Mutating a minibinder against a GUN4-like domain-containing protein

The starting design is an 88-residue minibinder that lays two helices and their connecting loop across a loop-rich face of a GUN4-like domain-containing protein from an unclassified Nostoc. All structures and binding effects described here are computed, not measured.

Target sequence: MLNISNYQTVSTIDYTNLRGLLAKGKWQSADRETWELMSQALAKPRGSYIFSSDVEKIPCPDLQTIDHLWVNSSHGRFGFSVQTLIYKNVNGDYGIFCNQVGWYIYNYTSANSEFDFSLKAPIGHLPSRIWIGGSQPWRYPNALAIKLAACSIS

Starting binder: MKKVLEFLDMMEKNQPRALKQIAEGPGLKEPMKNLKADNKETFNLLRKQAKDHPEVRKRVDELDKFLDKQANETYEKGMKELKEKEKQ

Computed backbone of the complex, before any changes:
């Protein structure tokens, strides 16, 4: 387990709660907490949705920390870097990406009913897209892939 | 043209959720501006793809108008609710 106190060189955001939730396998709560922490990193009000255009503004240290916590806690199953690798492997095809990570492309019911918050979910299923704003969710994995590359997160 | 029709379907079905997000979240003006800008960009691309298909182009134009009206109605309702809260 990473010692987060040794890792906090440039971030003022407290990741203790996210780390605890992930360690306990509380995937849905961790997904919500990830949204809250990303909002804080963007200096947006609590409860703000994150638009794909906001993704480029996320500080690299915060994005790296969130990704490491998800990847480590899920033994490589979940995390932004896992999703981005899948997205690249399908050449940026949103439909194929969604099929592989288990996201609905044509059935927009309740956001929480779209997702499996367990380790039985497909690889790359979490973090979810629930908290991504706007009417065009296909913009998000593209923006995320560009940002992770700019941050050298793999 | 199948891909264009699929994008139209996704936009139509996803916009009510996006508008609910805006109505329930902080702020109104900036999120609505972002939604409208994204819609404008996408519809312009879909028009290009459908340029040689008049019936598909007509559907692109009709959905563009419908979604813009839907967004404007949500914006007007949100502005009215904000003004009413300020009076209380």
């Amino acid at each position: 387990m990473l010692n987060i106190s040794n890792y906090q060189t440039v971030s003022t955001i407290d990741y203790t709660n996210l780390r605890g939730l992930l360690a306990k396998g509380k995937w849905q709560s961790a997904d919500r907490e990830t949204w809250e922490l990303m909002s804080q990193a963007l200096a947006k009000p609590r409860g703000s949705y994150i638009f794909s255009s906001d993704v480029e503004k996320i500080p690299c240290p915060d994005l790296q920390t969130i990704d490491h916590l998800w990847v480590n806690s899920s033994h490589g199953r979940f995390g932004f870097s896992v999703q981005t690798l899948i997205y690249k492997n399908v050449n940026g095809d949103y439909g194929i990406f969604c099929n592989q990570v288990g996201w609905y492309i044509y059935n927009y019911t309740s956001a929480n009913s779209e997702f499996d918050f367990s380790l039985k979910a497909p690889i790359g299923h979490l973090p979810s897209r629930i908290w991504i704003g706007g009417s065009q969710p296909w913009r998000y994995p593209n923006a995320l892939a560009i940002k992770l590359a700019a941050c050298s997160i793999s | 043209m199948k891909k264009v029709l699929e994008f139209l379907d996704m936009m139509e079905k996803n916009q009510p959720r996006a508008l609910k997000q805006i109505a329930e979240g902080p702020g109104l003006k900036e999120p609505m501006k972002n939604l409208k800008a994204d819609n404008k960009e996408t519809f312009n691309l879909l028009r290009k793809q459908a340029k040689d298909h008049p019936e598909v182009r007509k559907r692109v134009d009709e959905l563009d108008k419908f979604l813009d009206k839907q967004a404007n109605e949500t914006y007007e309702k949100g502005m009215k609710e904000l003004k009413e809260k300020e009076k209380q």

On the binder's first helix, Phe7, Met10 and Met11 gather around target Trp138, Asn14 and Ala18 lie against target Ser135, and Gln21 meets target Tyr49. The binder's loop rests Pro26 on target Pro45, Gly47 and Ser48. Its second helix covers target Phe51 with Pro31 and Asn34, while Asp38, Asn39, Glu41 and Thr42 make polar contacts around target Gln136 and Arg139. Each step mutates the baseline, meaning the best design so far.

Step 1 is N14I, and predicted affinity decreases sharply. Binder Asn14 sits against target Ser135 and Pro137, whereas the isoleucine variant cannot be placed reliably on the target. A branched, nonpolar side chain may fit poorly at this partly polar spot.

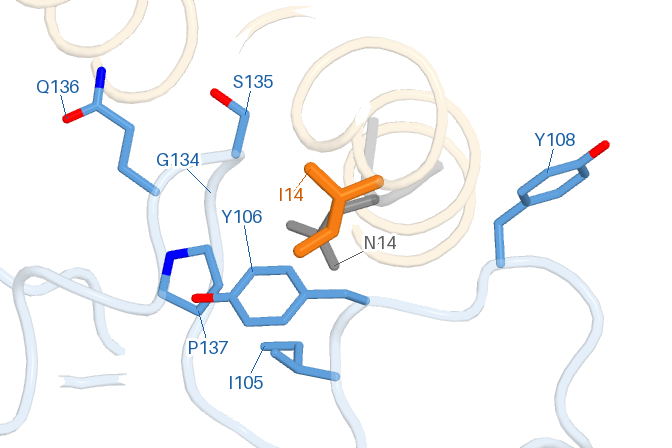
N14I near target Ser135 and Pro137, with the old side chain gray, the new one orange and target residues blue. Here and below, any dashes link polar atoms that lie close in one sampled model; some don't hold up in repeat predictions, and the text doesn't count them.

Step 2, M10Y/Q21M, underperforms in silico. Binder Tyr10 keeps target Ile105 but trades Tyr106 and Trp138 for Tyr108 and Pro137. Binder Met21 touches target Trp35 and Tyr49 but cannot make glutamine's hydrogen bond to the backbone of target Ile130. The binder shifts, and either mutation could be responsible.

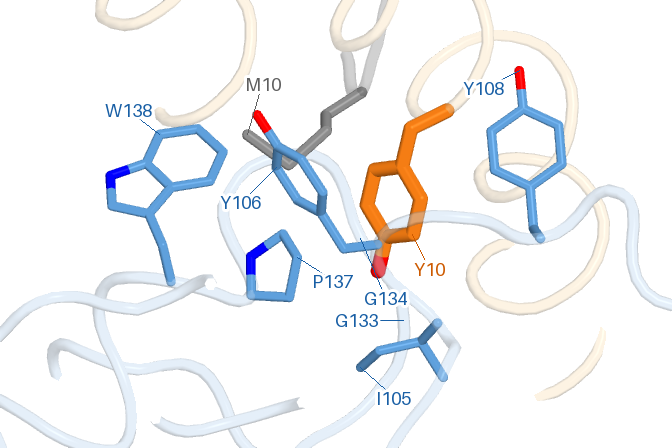
M10Y among target Ile105, Tyr108, Pro137 and Trp138.

With F7R in step 3, the modelled interface improves, and this variant becomes the baseline. Binder Arg7 lies against target Trp138, as phenylalanine did, and target Pro137 now meets binder Met10 instead of Asn14. A flexible side chain may settle better on the indole ring, possibly with cation–π attraction, though the contacts do not establish the cause.

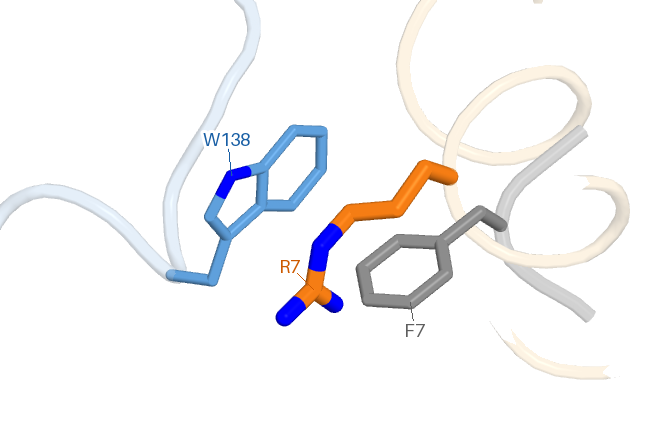
F7R beside target Trp138.

Step 4 introduces N14H, and predicted affinity decreases. Binder His14 keeps target Ser135, adds Tyr108 and Pro137, and hydrogen-bonds to the backbone of target Ile105. Meanwhile, binder Arg17 moves its hydrogen bond from the backbone of target Gly134 to that of Ile130. The larger ring may cost more in rearrangement than its new contacts return.

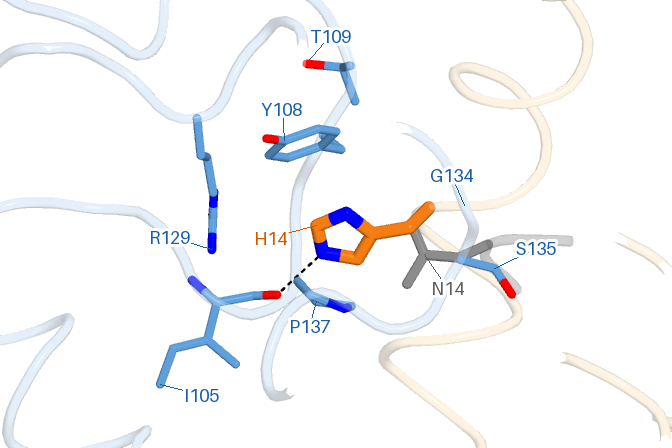
N14H with target Ile105, Tyr108, Ser135 and Pro137.

In step 5, L35R, the modelled interface deteriorates greatly. Binder Leu35 only grazes target Phe51, Gly134 and Ser135. Arginine reaches further, hydrogen-bonding to target Tyr49 and the Gly133 backbone, but the binder moves and its Met10, Met11 and Asn14 lose contacts. The long, charged side chain seems hard to accommodate here.

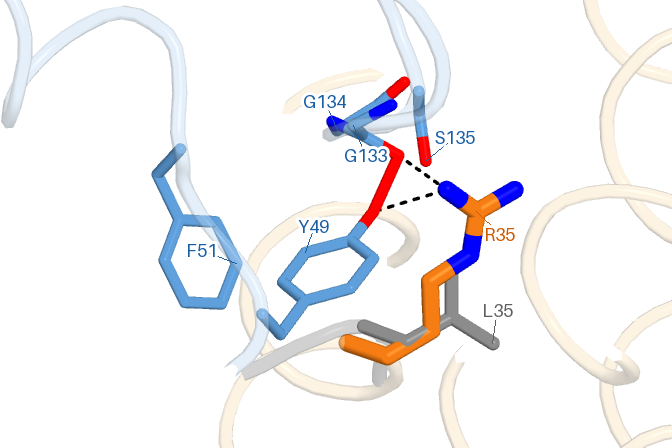
L35R near target Tyr49, Phe51 and Gly133, with the old binder overlaid on the new pose.

Step 6 combines N14H/L35I and underperforms by a wide margin in silico. In a shifted pose, binder His14 leaves target Ser135 for Tyr106 and Trp138, while binder Ile35 meets target Tyr108, Gly134 and Ser135. Binder Arg17 and Ala18 lose their hold on target Gly134. Since N14H alone costs less, isoleucine's branching near the backbone probably adds to the misfit.

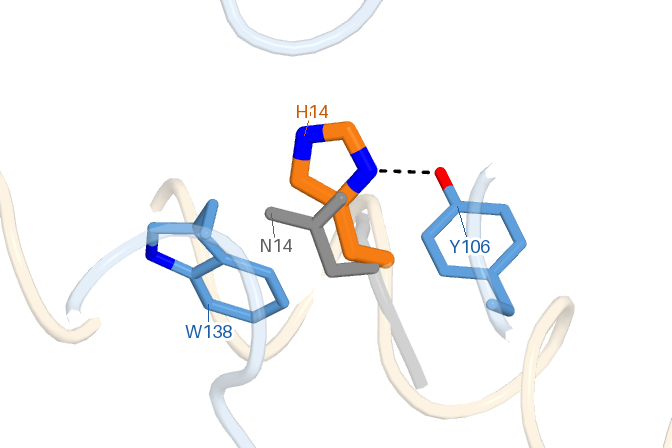
N14H beside target Tyr106 and Trp138.

Step 7 makes M10Y alone, and predicted affinity decreases. Binder Met10 touches target Tyr94, Pro137 and Trp138; tyrosine retains the last two but exchanges Tyr94 for Tyr106 and Tyr108. Pliable methionine may follow this aromatic surface better than a rigid ring can.

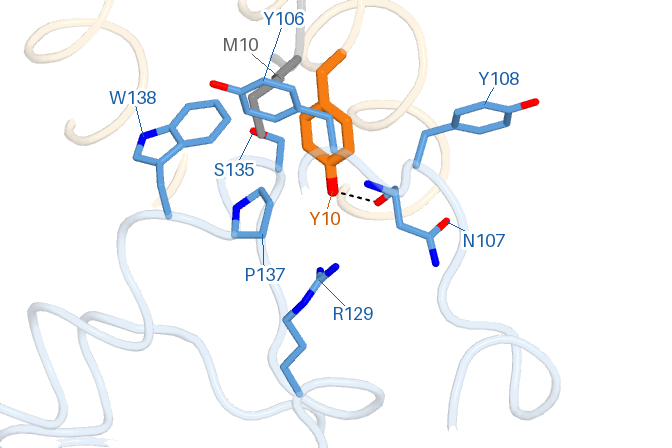
M10Y among target Tyr106, Tyr108, Pro137 and Trp138.

L35W, in step 8, brings a large decrease in predicted affinity. Leucine's light contact with target Phe51, Gly134 and Ser135 might suggest room to fill, yet with tryptophan no dependable binding arrangement emerges. Together with the arginine and isoleucine variants, this points to a site sensitive to size and shape.

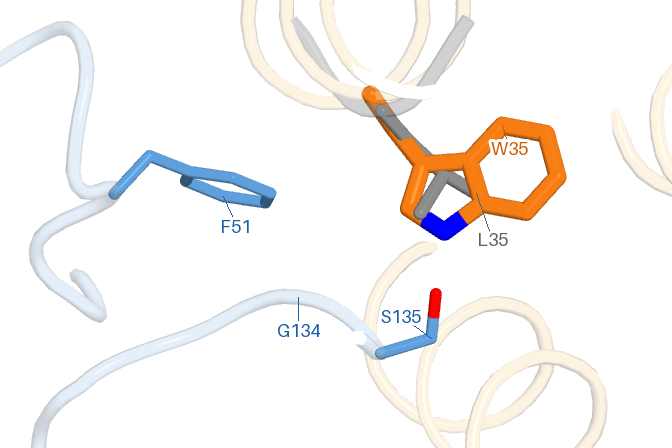
L35W near target Phe51, Gly134 and Ser135, with the variant overlaid on the earlier pose.

Step 9 is P26S, and the modelled interface deteriorates. Binder Pro26 nestles against target Pro45, Gly47 and Ser48, while serine merely brushes Pro45 and Ser48. Proline likely supplies both a compact nonpolar surface and a stiffer binder loop.

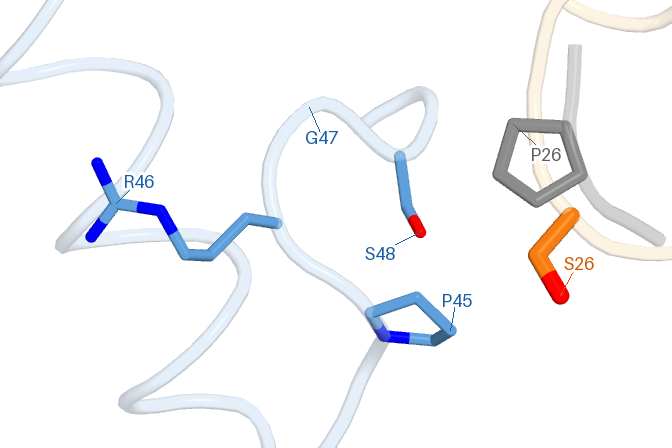
P26S against target Pro45, Gly47 and Ser48.

Under R7F/M10E in step 10, predicted affinity decreases steeply. Binder Phe7 still meets target Trp138, and binder Glu10 contacts target Tyr106 and Trp138 but gives up Tyr94 and Pro137. Undoing step 3 presumably explains part of the loss, and placing a carboxylate among aromatic rings may add a desolvation cost.

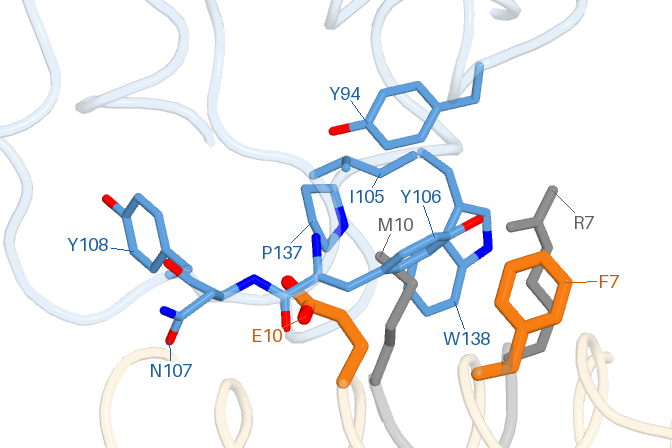
R7F/M10E with target Tyr94, Tyr106, Pro137 and Trp138.

Step 11, K13P/N34Q, outperforms the baseline in silico and replaces it, so both mutations are carried forward with F7R. Binder Lys13 has no lasting partner, but proline there meets target Tyr108. Binder Gln34 stays on target Phe51. Elsewhere, binder Asn14 regains target Pro137, binder Ala18 reaches target Tyr49, and binder Arg17 switches its hydrogen bond from the backbone of target Gly134 to that of Ile105. Proline against an aromatic ring is often favorable, but neither mutation is tested alone.

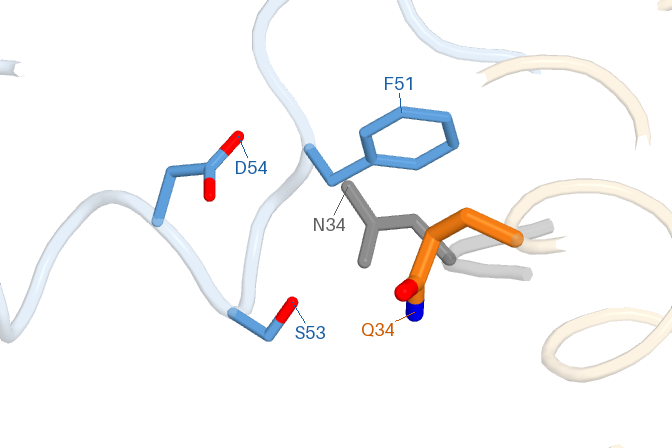
N34Q near target Phe51, Ser53 and Asp54.

Step 12 applies L35R/E41Q, and the modelled interface deteriorates. Binder Leu35 now rests on target Phe51, and arginine there retains little of that contact. Binder residue 41 only skims target Arg139 as either glutamate or glutamine. Binder Arg17 also loses its bond to target Ile105. Step 5 makes L35R the likelier cause.

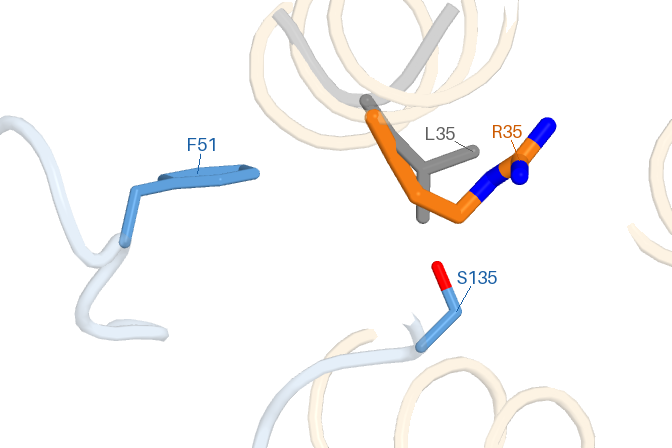
L35R beside target Phe51 and Ser135.

With R7L/Q21K in step 13, predicted affinity is essentially unchanged, and the baseline stays. Binder Leu7 maintains contact with target Trp138. Binder Lys21 keeps target Tyr49 and adds Ile130 and Trp131, while binder Arg17 lets go of target Ile105. Position 7 may not need a charge, although the two mutations could be offsetting each other.

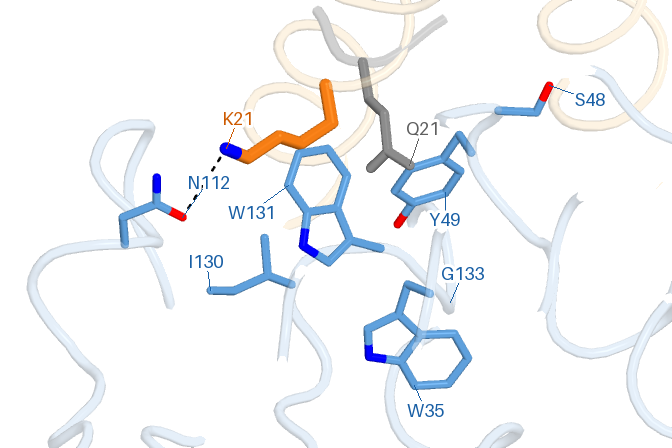
Q21K with target Tyr49, Ile130 and Trp131.

Step 14, P31N, performs on a par with the baseline in silico and is not kept. Binder Asn31 lies on target Phe51 as proline does, so this contact apparently does not require a ring. Lost contacts with target Ile105 and Gly47 carry no clear net cost.

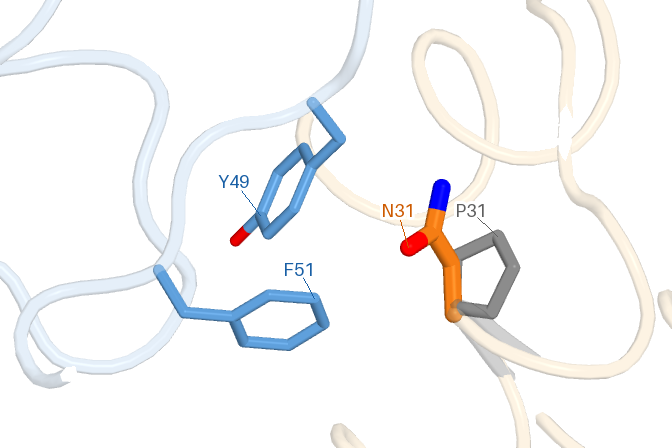
P31N near target Tyr49 and Phe51.

E41R, in step 15, leaves predicted affinity about level and is not adopted. Binder Glu41 is only marginally in touch with target Arg139, and arginine finds no consistent partner. Tolerance of a charge reversal suggests that the starting design's salt bridge here matters little in this baseline.

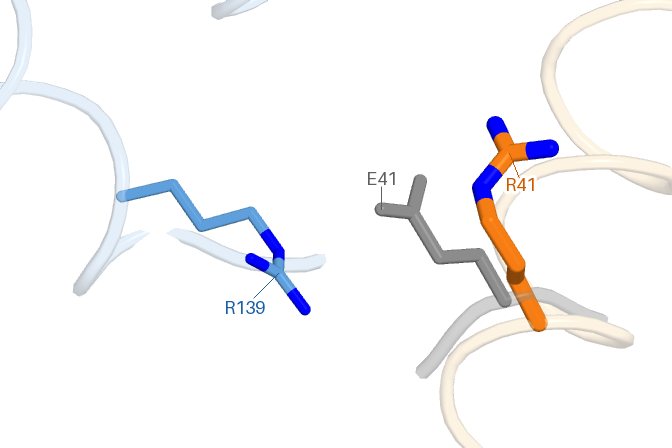
E41R with target Arg139.

Step 16 pairs I22L/P26L, and the modelled interface deteriorates severely. In the baseline, binder Ile22 leans on target Tyr49 and binder Pro26 on the target loop around Gly47; the variant has no trustworthy placement. Losing proline is a plausible cause given step 9, but I22L may contribute.

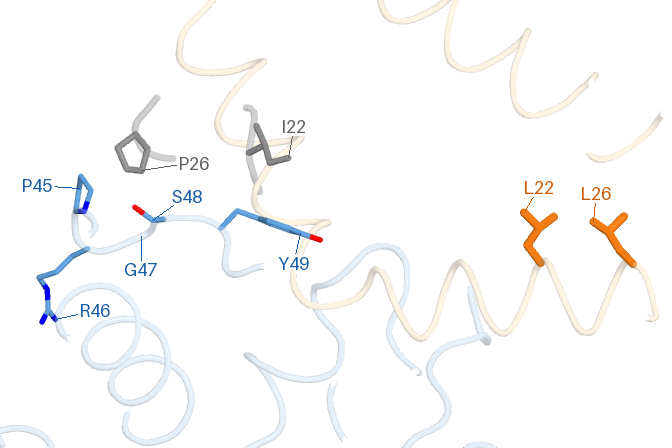
I22L/P26L near target Pro45, Gly47 and Tyr49, with the variant overlaid on the earlier pose.

In step 17, R17Q/G25P underperforms heavily in silico. Binder Gln17 touches target Tyr108 in place of arginine's hydrogen bond to the target Ile105 backbone, and binder Pro25 loses glycine's faint contact with target Gly47. The binder shifts, and its Pro13, Asn14 and Ala18 lose contacts. Because steps 13 to 15 shed the same hydrogen bond without clear cost, a loop distorted by proline is a reasonable but untested explanation.

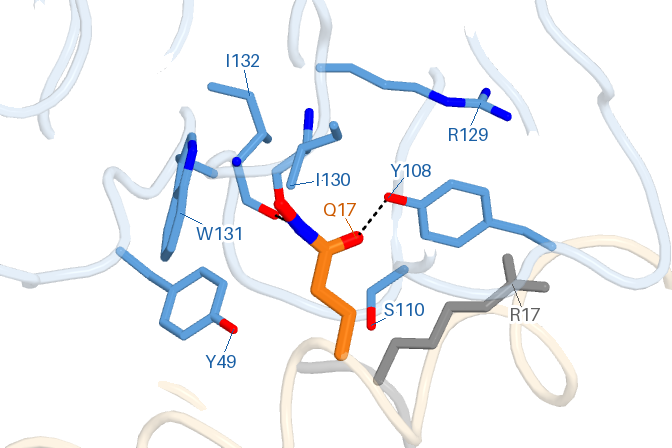
R17Q with target Tyr108, Arg129 and Ile130.

The best design overall is that of step 11, F7R/K13P/N34Q. It far outperforms the starting design in silico, and its interface is predicted with confidence.

Final binder: MKKVLERLDMMEPNQPRALKQIAEGPGLKEPMKQLKADNKETFNLLRKQAKDHPEVRKRVDELDKFLDKQANETYEKGMKELKEKEKQ

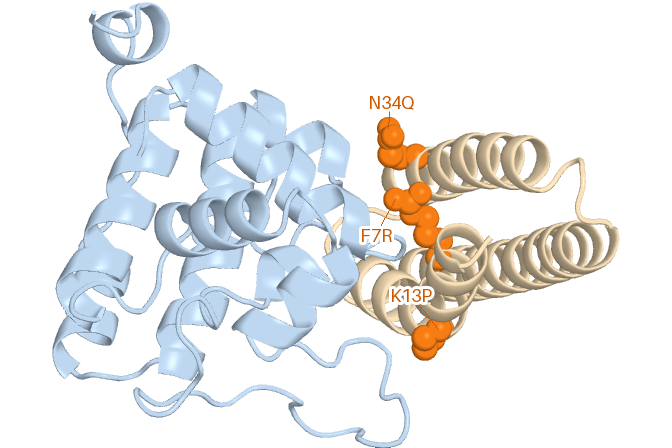
The final complex, with the target pale blue, the binder pale orange and the F7R/K13P/N34Q side chains as orange spheres.

The predictions favor a binder that covers this target's aromatic side chains without crowding its loops. Around target Trp138, that means binder Arg7, Met10 and Met11, with methionine preferred to a ring or an acid at position 10. Binder Pro13 on target Tyr108 and binder Gln34 on target Phe51 are favored as a pair. The binder does best with a small polar Asn14 by target Ser135, Leu35 by target Phe51, and Pro26 against the target loop at Gly47. Binder Ala18, Gln21 and Ile22 cover target Tyr49, and binder Asp38, Asn39 and Thr42, which are never varied, hydrogen-bond to target Gln136. Binder positions 31 and 41 appear tolerant. The predictions disfavor bulkier or β-branched residues at binder positions 14 and 35, as well as changes to the binder's loop, and new hydrogen bonds do not pay off in the variants whose pose shifts.